The target is a resolvase/invertase-type recombinase catalytic domain-containing protein from Bacillota.

Target sequence: MQKLKMAAYCRVSTDQEEQLLSYENQVNYYTNYISENPLYEYAGTYADEGISGTNTKKRDEFNRMIADCRAGKIDMIITKSISRFARNTLDCLNYVRELKDLGIGIIFEKENINNLRAKGEVLLTILSSLAQDESRSIS

Starting minibinder: MKLTRKEKIERLAEKFIEKSKQVIKYIKEYGLSENIIDSFVVLFVDRLEVDDLEEFIKVVKKLIKKYGLDQEFFDRALKVLKEVLEERKKNQ

Modelled complex:
Amino acid sequence: MQKLKMAAYCRVSTDQEEQLLSYENQVNYYTNYISENPLYEYAGTYADEGISGTNTKKRDEFNRMIADCRAGKIDMIITKSISRFARNTLDCLNYVRELKDLGIGIIFEKENINNLRAKGEVLLTILSSLAQDESRSIS
Amino acid sequence: MKLTRKEKIERLAEKFIEKSKQVIKYIKEYGLSENIIDSFVVLFVDRLEVDDLEEFIKVVKKLIKKYGLDQEFFDRALKVLKEVLEERKKNQ
């Protein structure tokens, strides 16, 4: 029986010294977390430079992770929170839907949500409601 | 007829309050984690620049007081809003 391939998606500090420590700590945490569950095998850590709660333009590792999902190399994603995974509500809604259509689970640790379980449907409802609002731009 | 910048911010803050009430309702009805509040706040203000976010927070504080809203949930939301503002100031 083949284990499910689980990848971690992380954000790391932009400070060079803090970034190395942050990356190493997150890799260690997720490697241990995944290894302790016999259903999963570790498929890697994908880490983008980022500052929590900001709109960053660089998501090379996120894009690589999504490409690997589409290629069948990843069965599950784990990430700390919804806001670490997505830039905005529409972005989040689109990827959560795509991953669900591919049969790929995403676990949001802080929210305690798996997109393939019942609470995932509630999350989609919330995101759909938020994404339909037009006027978050003040320009 | 076009809204002024001030009016746009006021409308957005009212919408934030309305959507926050919906998020809180979903949390209670479905036993979701309160940590969803943090992510909701970050995603809601994703397009606000520093000056607009600063004014938005001031209006939200006024509305919370005006409507006598649940302090526990909205104190958490305000904490996250302030953290986002400080992070965006560092990136200016």
């Amino acid at each position: 029986m083949q284990k499910l391939k689980m990848a971690a998606y992380c954000r790391v500090s932009t400070d060079q010294e803090e970034q190395l420590l942050s990356y190493e700590n997150q890799v260690n945490y997720y490697t241990n977390y995944i290894s302790e569950n016999p259903l999963y095998e570790y498929a890697g850590t994908y880490a983008d430079e980022g500052i929590s709660g900001t709109n960053t333009k660089k998501r090379d590792e996120f894009n690589r992770m999504i490409a690997d999902c589409r290629a069948g190399k990843i069965d599950m994603i784990i990430t700390k929170s919804i806001s670490r995974f997505a830039r905005n509500t529409l972005d989040c809604l689109n990827y959560v839907r795509e991953l669900k259509d591919l049969g790929i689970g995403i676990i949001f640790e802080k929210e305690n949500i798996n997109n393939l379980r019942a609470k995932g449907e509630v999350l989609l409802t919330i995101l759909s409601s938020l994404a339909q609002d037009e006027s978050r731009s003040i320009s | 007829m076009k809204l002024t910048r001030k009016e746009k911010i006021e409308r957005l803050a009212e919408k934030f309050i309305e959507k926050s009430k919906q998020v809180i309702k979903y949390i209670k009805e479905y036993g979701l984690s309160e940590n969803i509040i943090d992510s909701f706040v970050v995603l809601f203000v994703d397009r606000l620049e520093v000056d607009d976010l600063e004014e938005f927070i001031k209006v939200v504080k006024k509305l919370i007081k005006k409507y006598g809203l649940d302090q526990e949930f909205f104190d958490r939301a305000l904490k996250v809003l302030k953290e986002v503002l400080e992070e965006r100031k560092k990136n200016q």

All structures and binding outcomes here are computed, not measured.

Trial 1: What happens when the binder's aspartate 46 changes to asparagine? Asp46, in helix 2, rests against the target's Asn88.

Result: The change is predicted to improve binding and is kept. Asn46 hydrogen-bonds to the backbone of the target's Arg87. Unlike a carboxylate, an amide can donate a hydrogen bond, which may suit this loop.

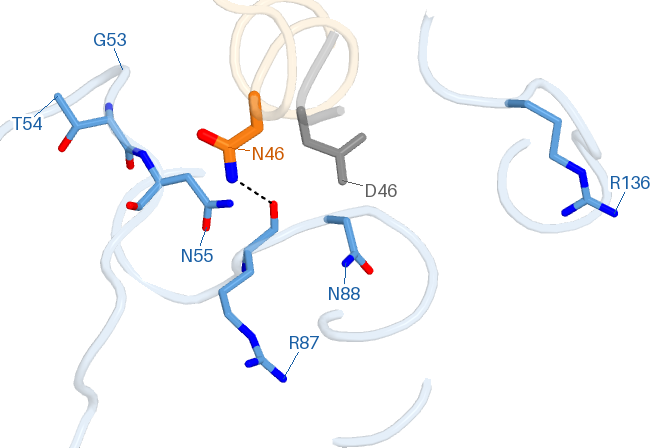
Aspartate 46 to asparagine near the target's Arg87 and Asn88, with the old side chain gray, the new one orange and target residues blue. These views use one predicted model apiece and draw its polar contacts as dashes; the discussion ignores those that don't recur across predictions.

Trial 2: How does the binder fare with lysine 8 to histidine, lysine 19 to leucine and asparagine 35 to lysine? Lys8, Lys19 and Asn35 hydrogen-bond to the target's backbone at Ile138, Ser129 and Lys110, respectively.

Result: It ranks far below the best design so far. Those hydrogen bonds vanish, and Lys35 brings a positive charge up against the target's Lys110. Either effect could contribute.

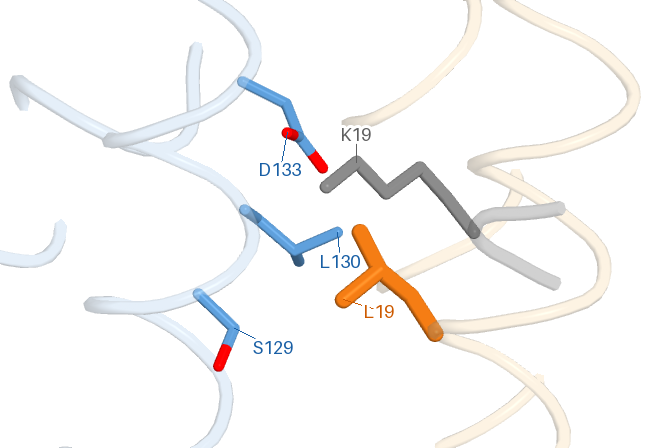
Lysine 19 to leucine, with the target's Ser129, Leu130 and Asp133.

Trial 3: What about serine 33 to tyrosine? Ser33 sits in the loop between the binder's first two helices, touching the target's Glu111.

Result: The calculation disfavors it. Tyr33 hydrogen-bonds to the target's Asn112 instead, while the binder's Ser39 loses its bond to the backbone of target Ser83. The bulky ring may nudge helix 2 out of place.

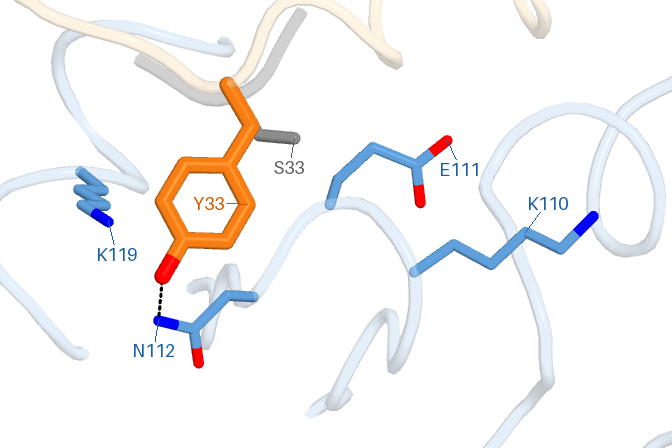
Serine 33 to tyrosine, beside the target's Glu111 and Asn112.

Trial 4: What comes of serine 39 to glycine, valine 42 to leucine and glutamate 87 to tyrosine? Ser39 hydrogen-bonds to the target's Glu111 and Ser83 backbone, Val42 leans on the same serine, and Glu87 grazes target Ser52.

Result: Predicted binding is greatly impaired, and the binder can no longer be placed reliably. Glycine removes a hydrogen-bonding hydroxyl and tends to loosen helices, making it a plausible but unproven cause.

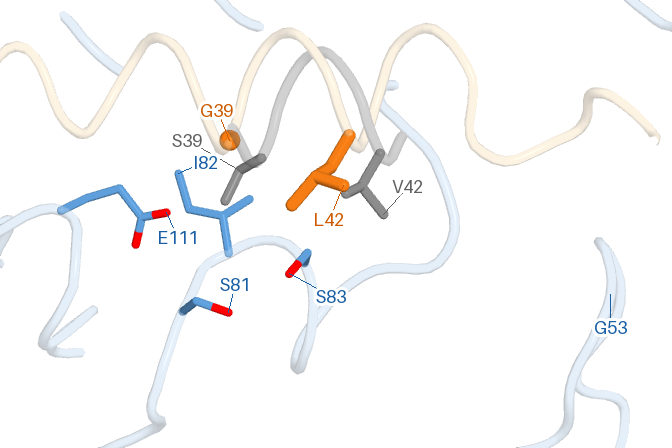
Serine 39 to glycine and valine 42 to leucine, with the target's Ile82, Ser83 and Glu111.

Trial 5: What do glutamine 22 to serine, leucine 43 to isoleucine and arginine 47 to asparagine do? Gln22 hydrogen-bonds to the target's Ser129. Leu43 lies against target Asn88, which Arg47 only brushes.

Result: The ranking is about the same, and the changes are not kept. Ser22 hardly reaches the target and Asn47 has no lasting contact, but Ile43 meets the target's Ile82, Ser83 and Asn88. Gains and losses may cancel.

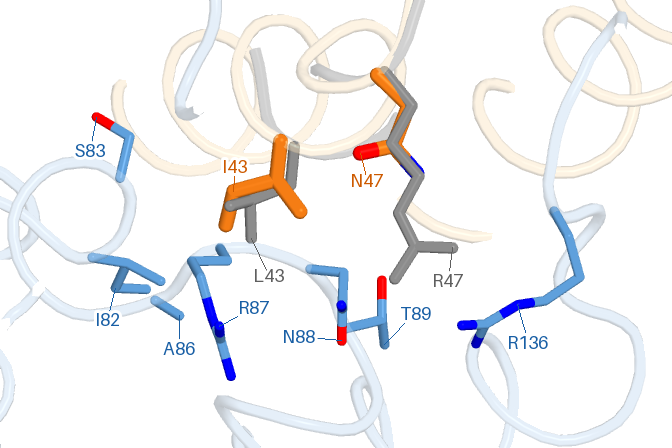
Leucine 43 to isoleucine and arginine 47 to asparagine, near the target's Ile82, Ser83 and Asn88.

Trial 6: And arginine 47 to asparagine with asparagine 35 to aspartate and phenylalanine 40 to valine? Arg47 skims the target's Asn88, Asn35 bonds to the backbone of its Lys110, and Phe40 lies on its Leu130.

Result: This combination ranks higher and becomes the best design so far. Asn47 hydrogen-bonds to the target's Thr89, and the binder's Leu43 gains a backbone-to-backbone bond with that threonine. Val40 still touches target Leu130, and Asp35 puts a negative charge beside target Lys110. A smaller residue at 40 may let helix 2 settle differently, though no single change can be credited.

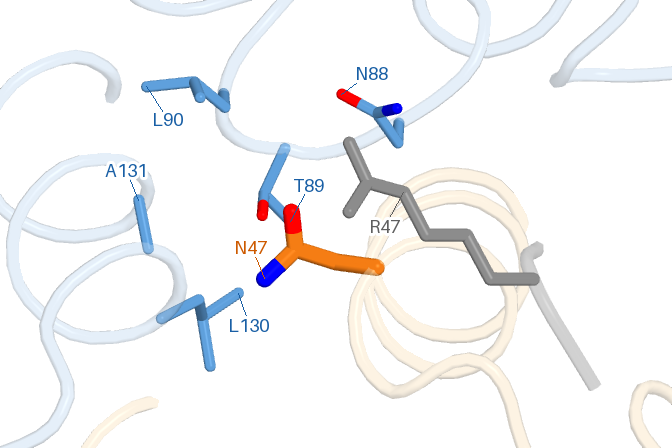
Arginine 47 to asparagine near the target's Asn88 and Thr89, with the old binder superimposed on the new pose.

Trial 7: Does glutamine 71 to lysine matter? Gln71, in the binder's helix 4, has no stable contact with the target.

Result: The change is predicted to impair binding. Lys71 makes no stable contact either, yet the hydrogen bonds from binder Ser39 to target Ser83 and binder Leu43 to target Thr89 disappear. The contacts do not reveal why.

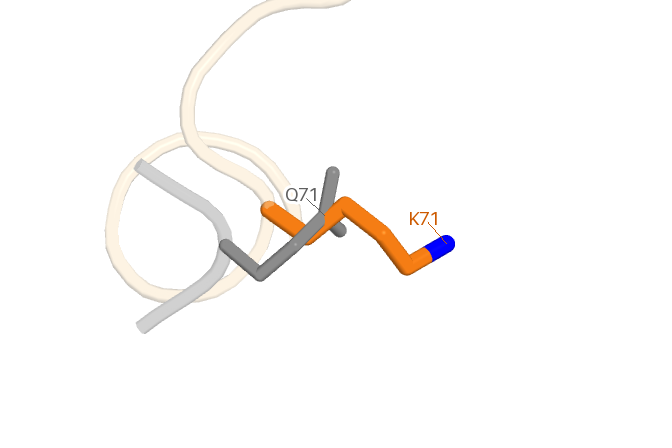
Glutamine 71 to lysine, with no target residue close enough to draw.

Trial 8: What follows from lysine 15 to asparagine, lysine 19 to asparagine and tyrosine 30 to methionine? In helix 1, Lys15 and Lys19 form salt bridges with the target's Asp133 and Glu134, respectively, and Tyr30 covers its Val122.

Result: The design ranks lower. Asn19 hydrogen-bonds to the target's Ser129 and Asp133, and Met30 still touches its Val122, but the salt bridges are gone. Neutral amides may be poorer partners for this acidic patch, and losing the aromatic ring may also count.

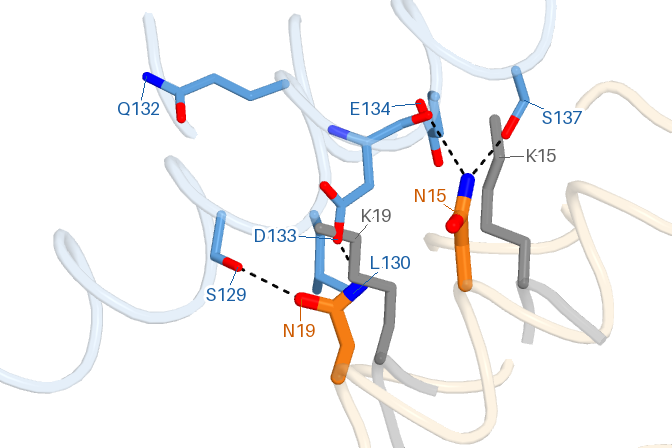
Lysines 15 and 19 to asparagine, with the target's Ser129, Asp133 and Glu134.

Trial 9: How do methionine 1 to threonine, arginine 11 to tyrosine and isoleucine 36 to threonine work together? Met1 has no steady partner, Arg11 grazes the target's Ser135, and Ile36 nestles against its Ile82 and Glu111.

Result: They are strongly disfavored by the calculation. Thr1 and Tyr11 make no persistent contact, and Thr36 only skims the target's Glu111 and Ile113. A hydroxyl may sit poorly in this largely nonpolar spot, though it is not tested alone.

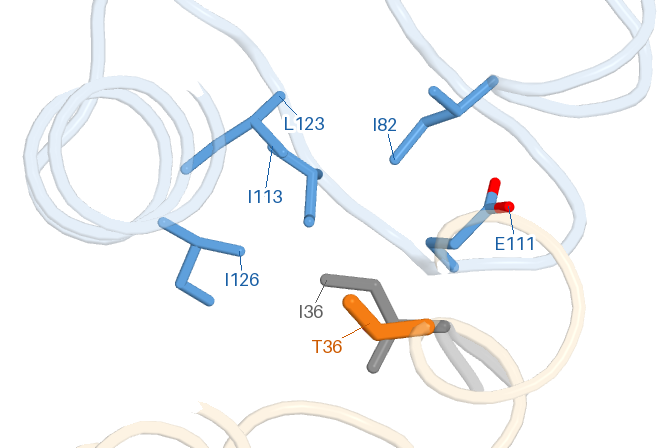
Isoleucine 36 to threonine, among the target's Ile82, Glu111 and Ile113.

Trial 10: What is the effect of tyrosine 30 to histidine? The binder's Tyr30 lies over the target's Val122.

Result: Predicted binding weakens. His30 keeps that contact, but its smaller, more polar ring probably covers the valine less well. Farther away, the binder's Leu43 and Asn47 loosen their hold on target Thr89.

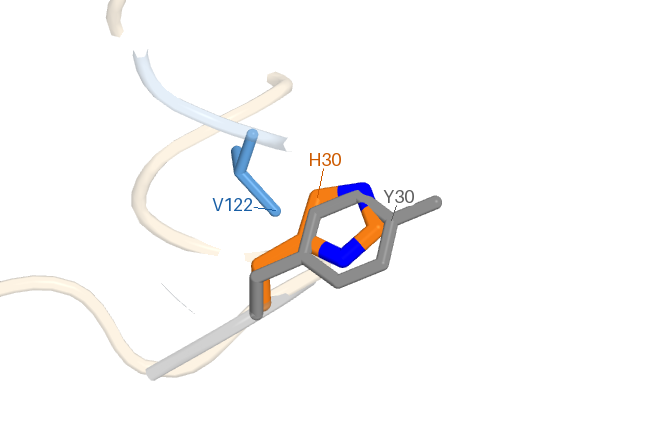
Tyrosine 30 to histidine, next to the target's Val122.

Trial 11: What about asparagine 91 to tyrosine? Asn91, near the binder's C-terminus, has no regular contact with the target.

Result: Predicted binding is essentially unchanged, so Asn91 stays. Tyr91 reaches the target's Thr14, but this peripheral contact apparently adds little.

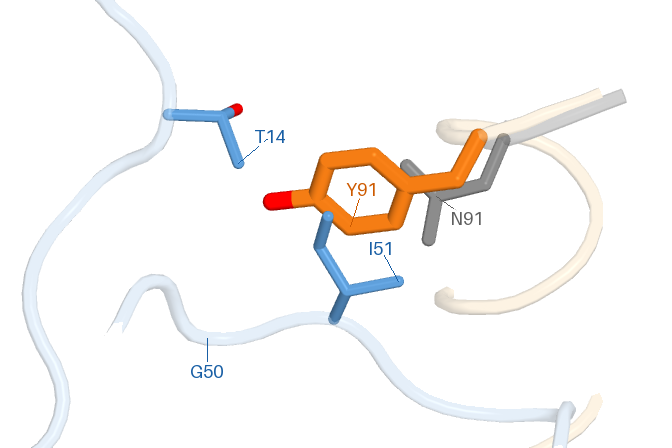
Asparagine 91 to tyrosine, with the target's Thr14, Gly50 and Ile51.

Trial 12: What happens with aspartate 38 to histidine? Asp38, in the binder's helix 2, forms a salt bridge with the target's Lys110.

Result: The variant ranks lower. His38 merely brushes the target's Ser83, and the salt bridge is lost, along with the bond from binder Leu43 to target Thr89. A negative charge seems useful near this lysine.

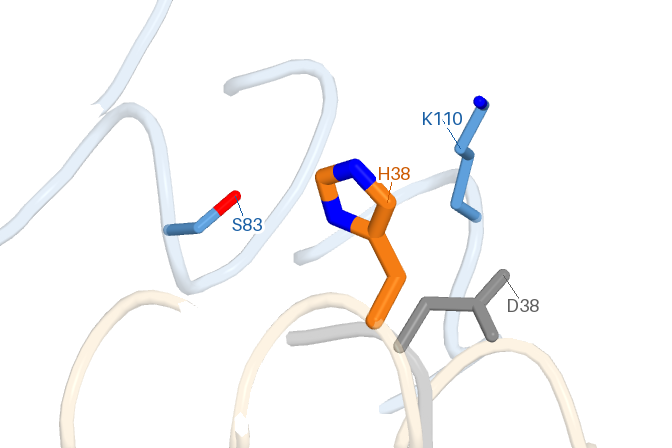
Aspartate 38 to histidine, with the target's Ser83 and Lys110.

Trial 13: What comes of valine 23 to asparagine, isoleucine 36 to valine and aspartate 75 to glycine? Val23 touches the target's Leu130, Ile36 meets its Ile82 and Glu111, and Asp75 has no steady partner.

Result: The calculation favors the set, and it is carried forward. Asn23 lies against target Ile126, Val36 keeps target Glu111, and Gly75 stays out of contact. The binder's Ile27 now reaches target Ile126, its Leu32 reaches target Ile113, and its Gly31 backbone hydrogen-bonds to target Lys119. Valine is about threonine's size but nonpolar, so it may let this region draw closer without burying a hydroxyl. The individual contributions remain unknown.

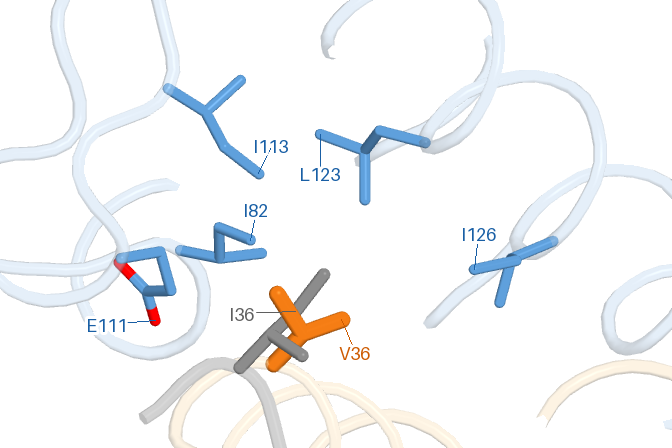
Isoleucine 36 to valine, with the target's Ile82, Glu111, Ile113 and Ile126.

Trial 14: How does the binder respond to lysine 8 to histidine, lysine 19 to asparagine and leucine 43 to asparagine? Lys8 touches the target's Ile138, and Lys19 now only grazes the region around its Ser129. Leu43 sits among the target's Ser83, Ala86, Asn88, Thr89 and Cys92.

Result: The design falls far down the ranking. His8 and Asn19 make only glancing contact. Asn43 touches target Asn88 and bonds through its backbone to target Thr89, but leaves the rest of the pocket. Losing that nonpolar filling is a likely contributor.

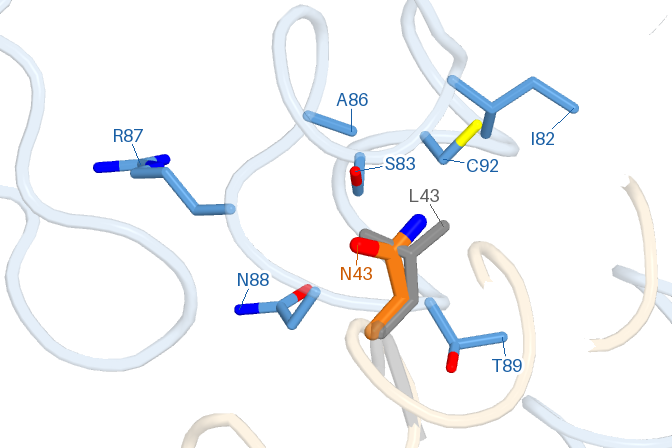
Leucine 43 to asparagine, surrounded by the target's Ser83, Ala86, Asn88, Thr89 and Cys92.

Trial 15: What does tyrosine 30 to leucine do? Tyr30 still rests on the target's Val122.

Result: It is predicted to impair binding. Leu30 touches the valine too, but neighboring Gly31 loses its backbone bond to target Lys119. With histidine also disfavored, tyrosine's broad ring seems to offer more than either aromaticity or hydrophobicity alone.

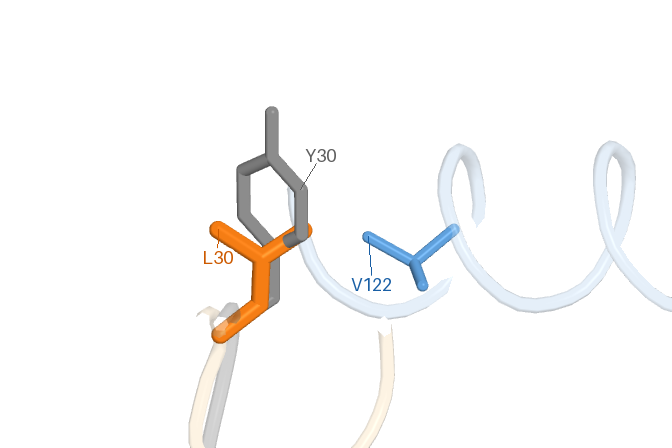
Tyrosine 30 to leucine, beside the target's Val122.

Trial 16: And leucine 32 to histidine? From the binder's loop, Leu32 tucks against the target's Ile113, Lys119 and Val122.

Result: This single change ranks far lower. His32 makes only faint contact with the target's Asn112 and Lys119, and the binder's Gly31 and Ser33 lose contacts too. A polar ring is probably a poor match for the hydrocarbon surface that anchors this loop.

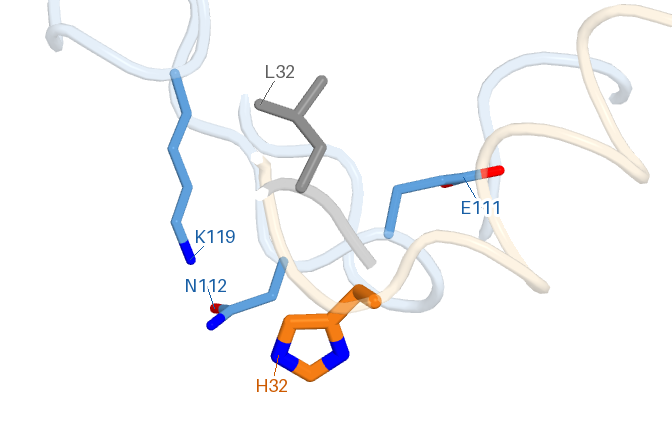
Leucine 32 to histidine near the target's Asn112 and Lys119, with the old binder overlaid on the new pose.

Trial 17: What happens when leucine 43 alone changes to alanine? Leu43 occupies the target's pocket running from Ser83 to Cys92.

Result: The calculation disfavors the change. Ala43 stays against the target's Asn88 and Thr89 but cannot reach its Ser83, Ala86 or Cys92. Together with the isoleucine and asparagine variants, this suggests the pocket prefers a sizeable nonpolar side chain.

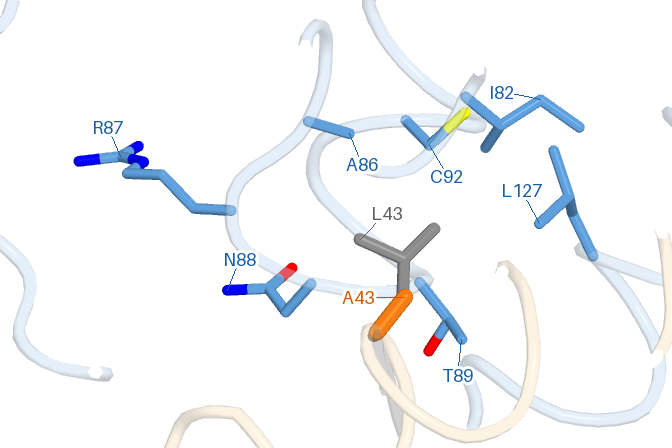
Leucine 43 to alanine, with the target's Ala86, Asn88, Thr89 and Cys92.

Trial 18: What about tyrosine 30 to glutamine, phenylalanine 44 to alanine and arginine 88 to glutamate? Tyr30 covers the target's Val122, and Phe44 spans its Leu130, Asp133 and Glu134. The binder's Arg88 hydrogen-bonds to the backbone of target Gly53.

Result: Predicted binding is much weaker. Gln30 still touches the valine, but Ala44 scarcely reaches target Leu130 and Glu88 has no lasting contact. Removing aromatic bulk and a hydrogen-bond donor could both contribute.

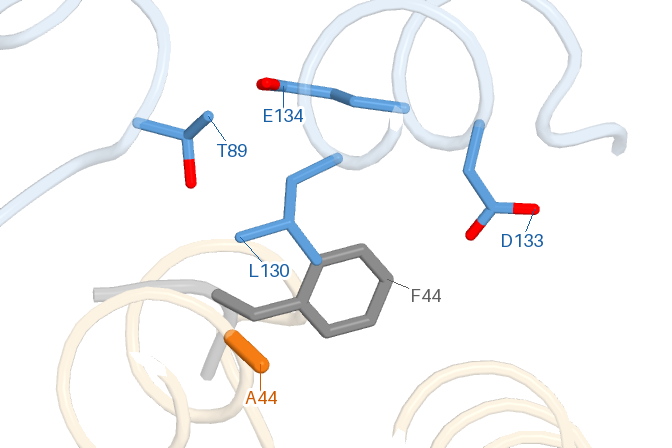
Phenylalanine 44 to alanine, with the target's Thr89, Leu130, Asp133 and Glu134.

The best design overall comes from trial 13 and ranks far above the start, with a confidently predicted interface. It carries Asn23, Asp35, Val36, Val40, Asn46, Asn47 and Gly75.

Final sequence: MKLTRKEKIERLAEKFIEKSKQNIKYIKEYGLSEDVIDSVVVLFVNNLEVDDLEEFIKVVKKLIKKYGLDQEFFGRALKVLKEVLEERKKNQ

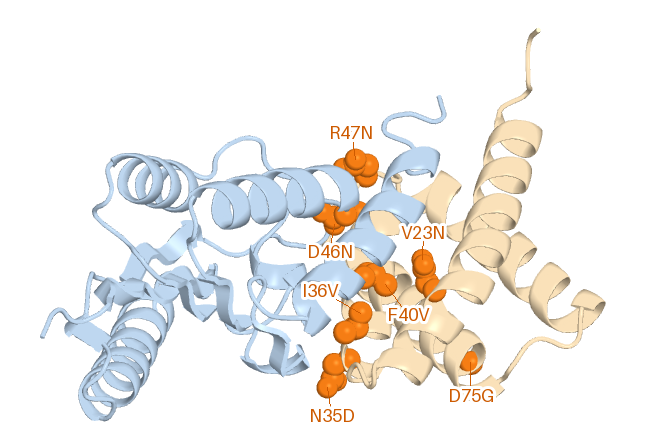
The whole final complex, with the target pale blue, the binder pale orange and side chains that differ from the start as orange spheres.

The predictions favor a binder that covers the target's nonpolar patches with well-fitted side chains. Single changes support Tyr30 on the target's Val122, Leu32 against its Ile113, Lys119 and Val122, and Leu43 in its Ala86, Thr89 and Cys92 pocket. Grouped changes suggest keeping aromatic Phe44 by target Leu130, with compact valines at binder positions 36 and 40.

Around these, the calculations favor an amide at binder position 46 for the target's Arg87 backbone, a small residue at 33, and an acid at 38, although its salt bridge is not seen in the final model. Less certainly, they favor Asp35 near target Lys110, Ser39 bonding to target Glu111, and lysines in helix 1 near the target's acidic Asp133 and Glu134.

They disfavor shrinking the nonpolar anchors or making them polar, and adding bulk at binder position 33. A new contact does not by itself improve predicted binding, and even a change away from the interface, as at binder position 71, can impair it.